# Fitting a minibinder around an exposed tryptophan

A tryptophan stands out from a helix of the target, a bacterial DUF4442 domain-containing protein, with a phenylalanine on either side and lysines and arginine nearby. The binder is a three-helix miniprotein of 69 residues.

Target sequence: MNIEKLIADAGKSKFVLWKLNFALLRGIPFNKPHNLEVIGISGDEVVVRYPYKRSNLNHIKGLHACGLAAAAEYVAGLMLLAKLGASKYRFILESLEMKYHYQGKKDAIAKCMVDEGRLRKEVIEPLESDDAAYIKCEAEVYDVDGNHLSTGTSTWQIKRWEKVKTQVGNSGRH

Starting binder: GNEDRIEELMREISRLFKKVAEISEDGGDPYDEIADLILPIPDEPNEQTVEALKKLLQIIKAFLAQQQQ

Folding the sequences together gives this model.
Amino acid sequence: MNIEKLIADAGKSKFVLWKLNFALLRGIPFNKPHNLEVIGISGDEVVVRYPYKRSNLNHIKGLHACGLAAAAEYVAGLMLLAKLGASKYRFILESLEMKYHYQGKKDAIAKCMVDEGRLRKEVIEPLESDDAAYIKCEAEVYDVDGNHLSTGTSTWQIKRWEKVKTQVGNSGRH
Amino acid sequence: GNEDRIEELMREISRLFKKVAEISEDGGDPYDEIADLILPIPDEPNEQTVEALKKLLQIIKAFLAQQQQ
């Protein structure tokens, strides 16, 4: 299975996008019970649906805040995966800050964009000389009526796999 | 055409797969097993793809029938 090829083709084919969703949820099992679904993916934008359903609700029948966080993290990580691929770069969430603006009572749509200029300046060029680079991604989450539910700001640590392989045995004992 | 047939199969597989996921409440092996069957199916909208999806649908139906004792 080649995730980079699936991502590259998913913007052009509903069948490939459908397959991509299975591959992604197999690889990220935390997201399976919440039915997080990629509904759009391109070089410019990733769009994820977090559905309004019982298993995603808090005690007052609003979309659970931690599920909104999962959607915001997912859409940002997928944007980076789409831009960078998985074969050369490892990226790990360093931090996630969520702000909640409005209660979710309908399907939520999370979106993230990262332009090529920021990617080159903040990731590609620094990694030519440094062991790690850091990039912040913003995910905006609206419901299907246009209410602004939340904003997720994630900071991602990115390394080339070549650098990680020399450090894996030294990352500590756990 | 084949694209319409593929879309219909996708919808039916997805519908039945939601039932599989409900039975497997720990989100476990049935999801991964079906993903392993879906991912090798060719991306081209041809007869080979349609036949592969029909076989997958039969596998899911058999699994669900086995659970409906």
């Amino acid at each position: 299975m080649n995730i980079e090829k699936l991502i590259a083709d998913a913007g052009k084919s509903k069948f490939v996008l459908w397959k991509l969703n299975f591959a992604l949820l197999r690889g990220i099992p935390f997201n399976k019970p919440h039915n997080l679904e990629v509904i759009g993916i391109s070089g410019d934008e990733v769009v994820v649906r977090y559905p309004y359903k019982r298993s995603n609700l808090n005690h007052i029948k609003g979309l659970h805040a931690c599920g909104l966080a999962a959607a915001a993290e997912y859409v940002a990580g997928l944007m980076l995966l789409a831009k960078l691929g998985a074969s050369k770069y490892r990226f790990i969430l360093e931090s996630l800050e969520m702000k909640y603006h409005y209660q979710g009572k309908k399907d939520a749509i999370a979106k993230c964009m990262v332009d090529e200029g920021r990617l080159r300046k903040e990731v590609i060029e620094p990694l030519e000389s440094d062991d790690a680079a850091y990039i912040k991604c913003e995910a905006e989450v609206y419901d299907v009526d246009g209410n602004h539910l939340s904003t997720g700001t994630s900071t991602w640590q990115i390394k080339r796999w070549e650098k990680v392989k020399t450090q894996v045995g030294n990352s500590g004992r756990h | 055409g084949n694209e319409d047939r593929i879309e219909e199969l996708m919808r039916e597989i997805s519908r039945l797969f939601k039932k599989v996921a409900e039975i497997s409440e720990d989100g476990g092996d049935p999801y991964d097993e079906i993903a392993d069957l879906i991912l090798p199916i060719p991306d081209e909208p041809n007869e080979q793809t349609v036949e592969a999806l029909k076989k997958l649908l039969q596998i899911i139906k058999a699994f669900l029938a086995q659970q409906q004792q």

The tryptophan is target W18, flanked by F15 and F22. All structures and binding changes here are computed predictions, not observations. Each step is compared with the reference, the best design so far. Mutations are always in the binder and come in pairs, so their individual effects are hard to separate.

## The face around W18 and K19

Step 1. The M10F+L39F variant shows much poorer predicted binding. In helix 1, F10 keeps the methionine's contacts with target F15 and W18 but loses K14. In helix 2, L39 lies against target M1, K19 and A23, with a backbone hydrogen bond to K19, whereas F39 trades K19 for F22. Rigid rings may fit these places less well than aliphatic chains.

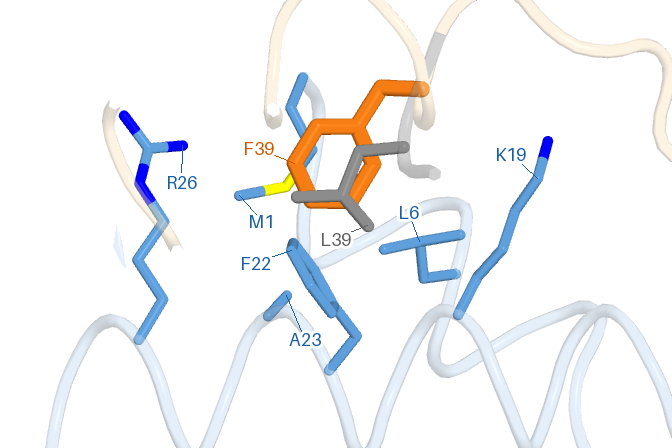
L39F near target M1, K19, F22 and A23, with the old side chain gray, the new one orange and target residues blue. Only one of the repeated predictions is pictured each time, with dashes for its possible hydrogen bonds; the text follows the consensus of the predictions, so the two can differ.

Step 2. For S14M+P42E, predicted binding deteriorates sharply. Binder S14 hydrogen-bonds to target W18, and methionine replaces that bond with nonpolar contact to W18 and F22. Loop position 42 only grazes the target either way. The lost bond could be responsible, as could the loop losing its stiffening proline.

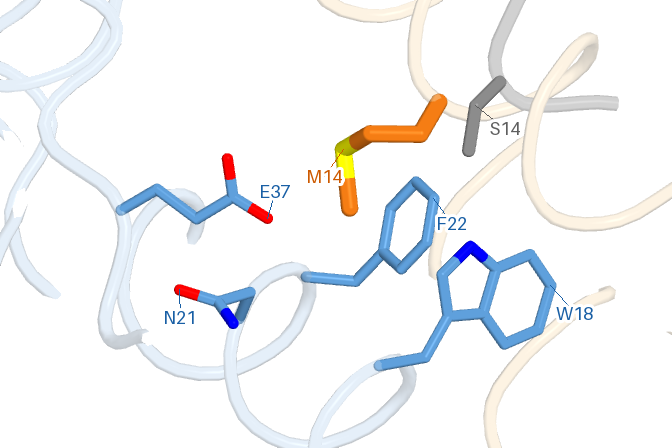
S14M beside target W18, N21, F22 and E37.

## Helix 2 and the loop that follows

Step 3. With Y31H+I41F in place, the binder is expected to hold the target far more loosely. Binder Y31, in helix 2, rests on target F22, L25 and K32, and histidine no longer reaches F22. In the loop, F41 keeps the isoleucine's contact with target F15 and its backbone hydrogen bond to K19. These modest changes do not explain so large a drop.

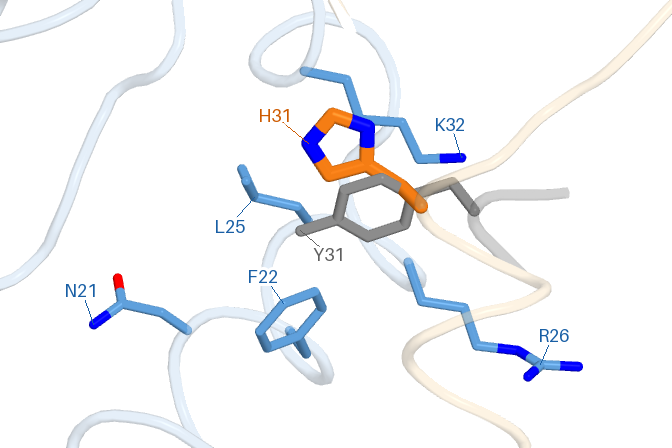
Y31H beside target F22, L25 and K32.

Step 4. The Y31K+I41N variant shows far poorer predicted binding. It has no reliable modelled placement, so its contacts are unknown. Plausibly, lysine is unwelcome near target R26 and K32, or polar asparagine is a poor partner for F15.

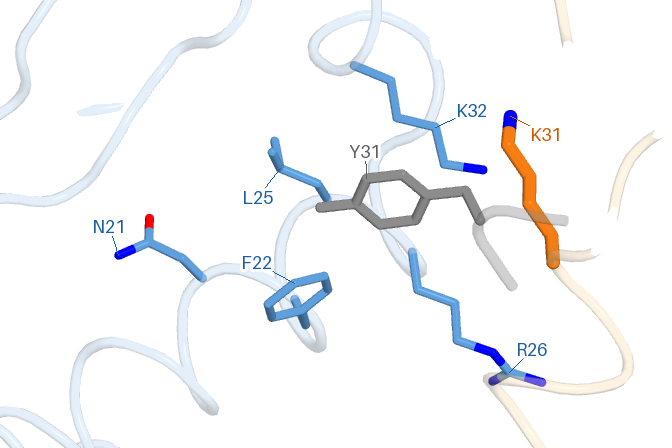
Y31K laid onto the earlier design's pose, near target F22, R26 and K32.

Step 5. For E7A+D43I, binding probably deteriorates a great deal. Alanine in helix 1 removes the salt bridge to target K14. In the loop, isoleucine touches target F15 and V16 and ends the aspartate's close approach to D9, but gives up its salt bridge to K19. Removing acids beside target lysines seems to cost more than the new packing returns.

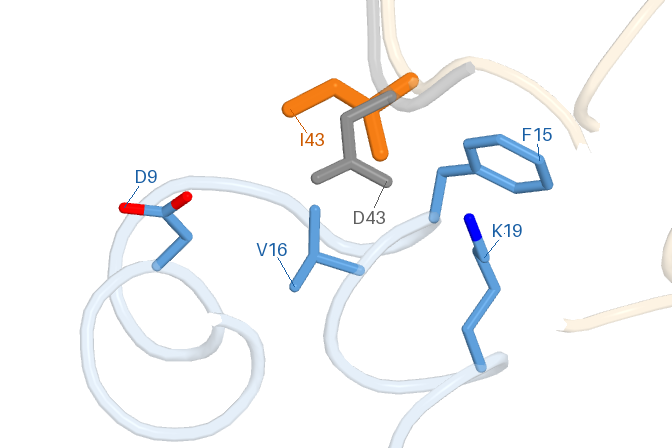
D43I among target D9, F15, V16 and K19.

Step 6. Once L39K+L53Y is introduced, the modelled binder grips much more loosely. K39 retains only target M1, losing A23 and K19, backbone bond included. In helix 3, L53 touches both F15 and W18 of the target, but tyrosine reaches just W18. A positive charge near K19 and a bulky ring in a leucine's space are both possible causes.

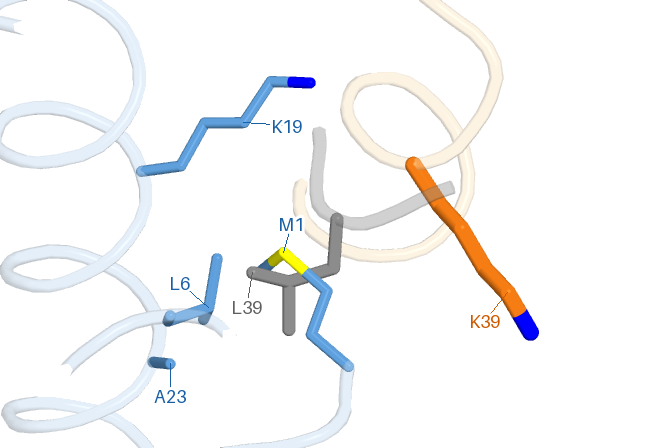
L39K near target M1, L6, K19 and A23.

Step 7. The L39V+L53R variant shows much weaker predicted binding, and no dependable bound arrangement emerges. Valine shortens the side chain facing target K19 and A23, while arginine brings a charge to where leucine meets F15 and W18. Either could upset the fit.

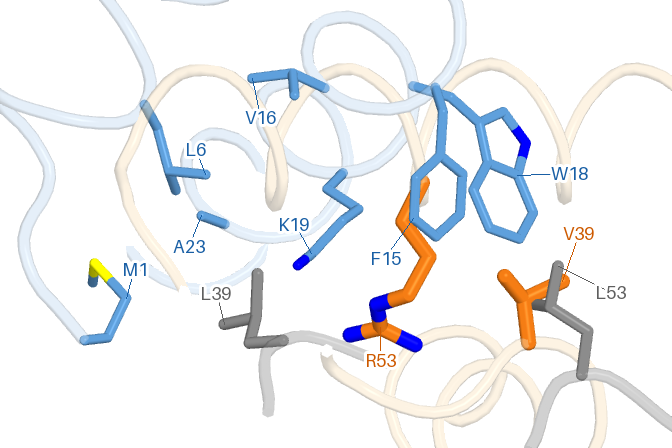
L39V+L53R laid onto the earlier design's pose, near target F15, W18, K19 and A23.

Step 8. For Y31S+I41V, binding probably persists about unchanged. Serine exchanges the tyrosine's broad packing for a hydrogen bond to target K32, and binder A35 now touches F22. V41 preserves both the F15 contact and the backbone bond to K19. The ring at 31 thus appears dispensable. The starting design remains the reference, with none of the mutations so far retained.

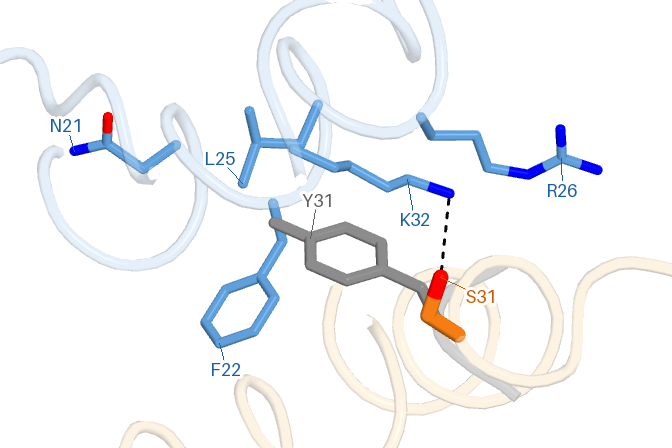
Y31S beside target F22, L25 and K32.

## Around F22, R26 and K32

Step 9. With F17T+G28S, the binder is predicted to bind more tightly. Threonine in helix 1 still contacts target F22, and loop position 28 has no lasting target contact before or after. Binder A35 gains contact with F22, and D36 settles against R26. The smaller residue may let helix 2 sit closer, or serine may steady the loop. Both mutations enter the reference.

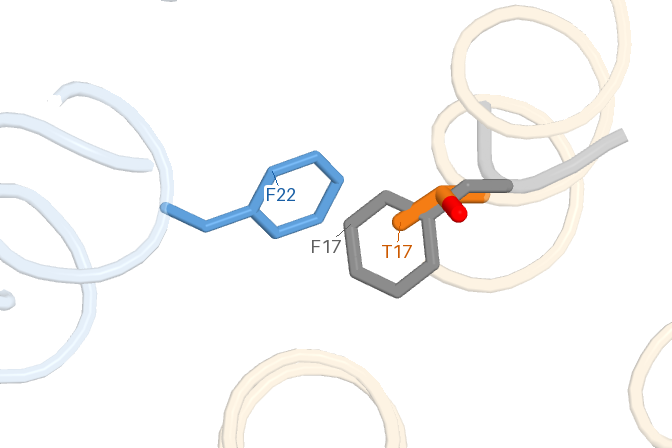
F17T against target F22.

Step 10. The G27Q+D32L variant shows poorer predicted binding. Loop position 27 stays clear of the target. In helix 2, leucine keeps the aspartate's contact with target R26 but cannot form its salt bridge to K32. This basic edge probably prefers an acid, though replacing glycine may also strain the loop.

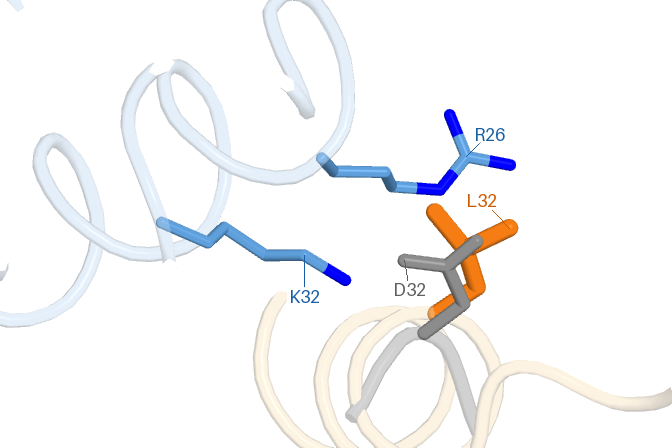
D32L beside target R26 and K32.

Step 11. For I13L+I41Y, predicted binding deteriorates markedly. Leucine in helix 1 still touches target W18. Y41 keeps the backbone bond to K19 but loses target F15, as does binder L53. Together with step 3, this suggests that an aromatic ring fits position 41 badly, although neither step tests it alone.

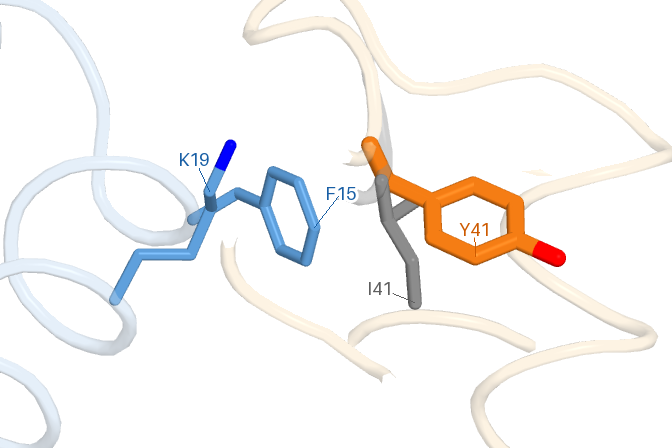
Target F15 and K19 beside I41Y.

Step 12. Once I13R+Y31L is introduced, the binder is expected to bind far more loosely, and its position on the target becomes uncertain. Arginine replaces a compact hydrophobic partner of target W18, and leucine replaces the ring against F22, L25 and K32. Since step 8 tolerates losing that ring, the charge at 13 is the likelier culprit.

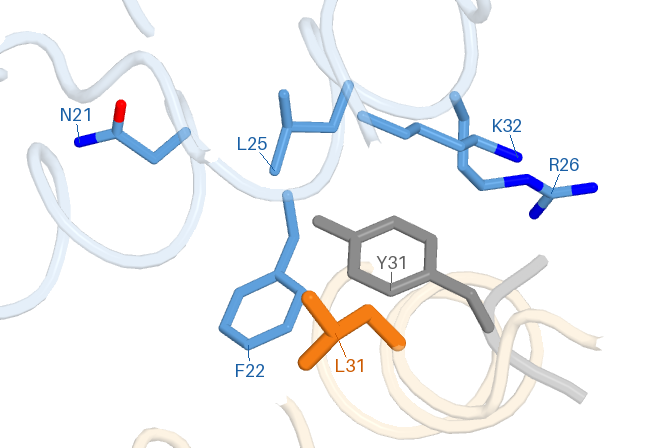
Y31L near target F22, L25 and K32.

Step 13. The Y31M+A35L variant shows weaker predicted binding. M31 makes no stable target contact, offering neither the tyrosine's packing nor a serine's hydrogen bond. L35 touches target F22 and R26 as alanine does, but binder D32 loses its salt bridge to K32. The added bulk may push helix 2 outward.

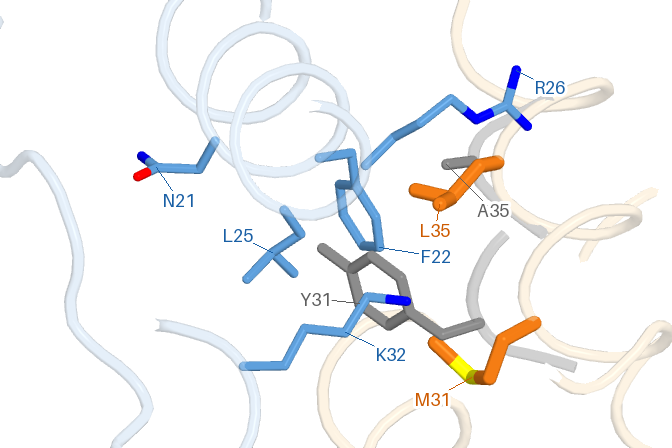
Y31M+A35L near target F22, L25, R26 and K32.

## Along the face from F15 to K32

Step 14. For I6T+E7D, binding probably deteriorates. Threonine still meets target F15, though with less nonpolar surface than isoleucine. Aspartate, one carbon shorter than glutamate, only brushes target K14, and the salt bridge is gone. Keeping a charge does not guarantee that it reaches its partner.

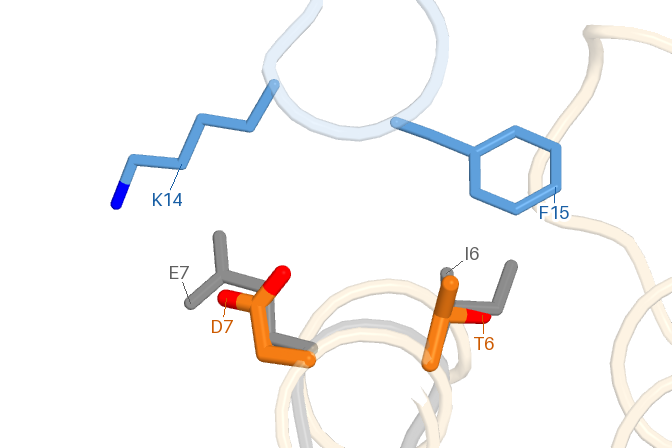
I6T+E7D beside target K14 and F15.

Step 15. With L39V+D43E, the modelled binder holds on much more loosely. V39 keeps the backbone bond to target K19 and touches M1, but loses the leucine's packing against K19 and A23. E43 exchanges V16 and the K19 salt bridge for F15 and a hydrogen bond to target S13. Every replacement of L39 so far accompanies a large predicted loss, which points to leucine's particular shape.

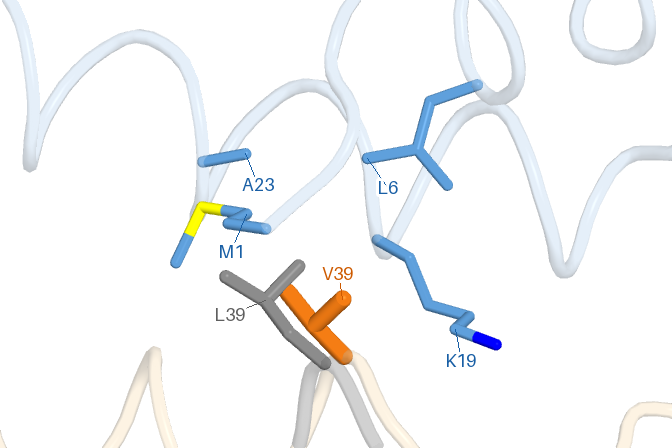
L39V near target M1, K19 and A23.

Step 16. The M10K+I38V variant shows far poorer predicted binding. K10 still lies on target F15 and W18 but loses K14, and binder E7 loses its salt bridge to that lysine. V38 meets the same W18, K19 and F22 as isoleucine, with one carbon fewer. Repulsion from K14 or looser central packing could account for the decline.

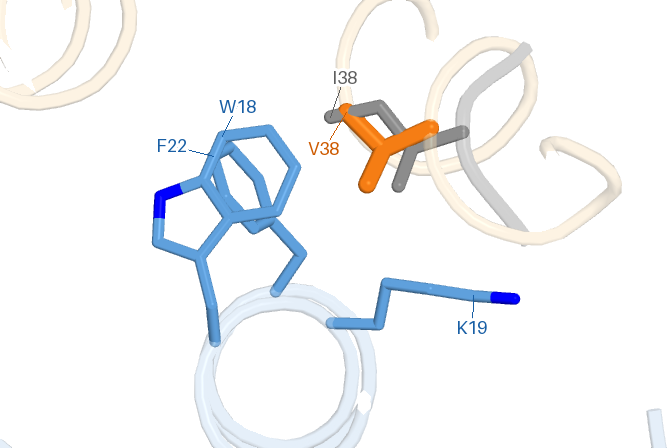
I38V against target W18, K19 and F22.

Step 17. For A21I+Y31S, binding probably improves. In helix 1, isoleucine reaches target K32, where alanine has no lasting contact, and S31 hydrogen-bonds to the same lysine in place of the tyrosine's packing. Binder I34 gains F22, while D43 trades its K19 salt bridge for S13 and F15 and moves away from D9. Because Y31S appears in the neutral step 8, I21 may supply the gain, perhaps by filling space the ring vacates, but the backgrounds differ. Both mutations join the reference.

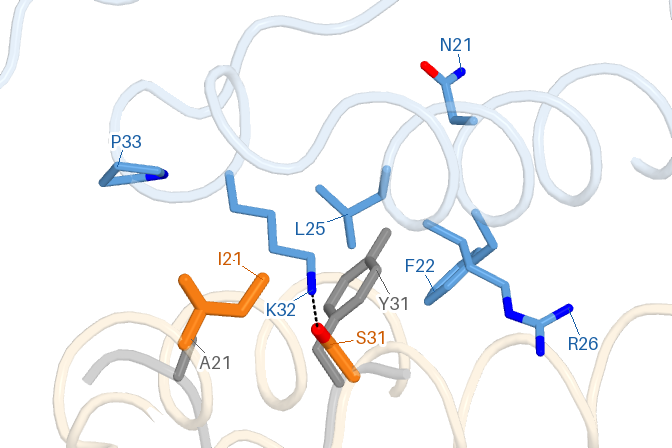
A21I+Y31S near target F22, L25, K32 and P33.

Step 18. Once I34V+L53Q is introduced, the binder is predicted to bind much more loosely. Valine in helix 2 still touches target F22, but glutamine only skims F15 and W18, where leucine sits against W18. As with tyrosine and arginine at 53, a more polar side chain seems ill suited to this nonpolar spot. The reference stays as it is.

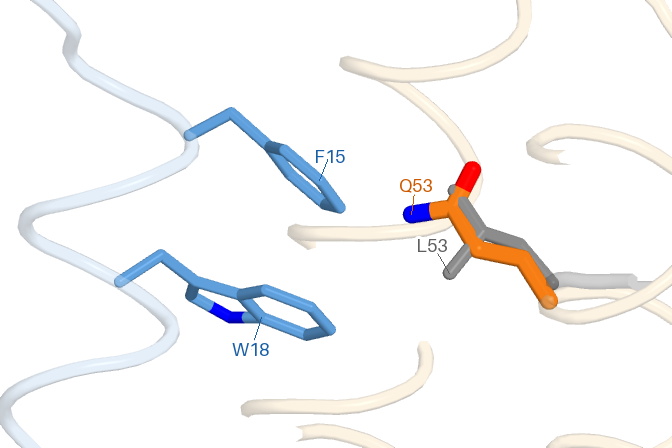
L53Q beside target F15 and W18.

## The whole interface

The best design is that of step 17. It carries F17T+A21I+G28S+Y31S and is predicted to bind far better than the start, with a confidently modelled interface.

Final binder: GNEDRIEELMREISRLTKKVIEISEDGSDPSDEIADLILPIPDEPNEQTVEALKKLLQIIKAFLAQQQQ

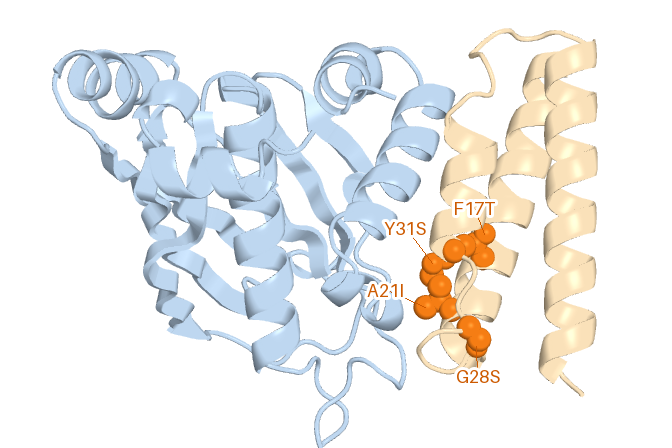
The final complex, with the target pale blue, the binder pale orange and side chains that differ from the start as orange spheres.

The predictions favor a largely aliphatic cradle for the target's aromatic residues. Binder M10, I13, I38 and L53 surround W18, with S14 supplying a hydrogen bond. I6, M10, I41 and T49 cover F15, while T17, I34, A35 and I38 meet F22. Leucine is preferred at 39 and isoleucine or valine at 41, and both positions bond to K19 through the backbone.

At the basic edge, the models favor acids at binder positions 29, 32 and 36 facing target K32 and R26, with hydrophobic I21 and small, polar S31 also meeting K32. Binder K18 and E22 pair with target E37 and K53, and D43 hydrogen-bonds to S13.

With the caution that every mutation has a partner, the predictions argue against aromatic rings at 10, 39, 41 and 53, positive charges at 10, 13, 31, 39 and 53, and added bulk at 14 or 35. They also discourage shortening the central side chains at 34, 38 and 39, or replacing the acids near the target's lysines with nonpolar residues.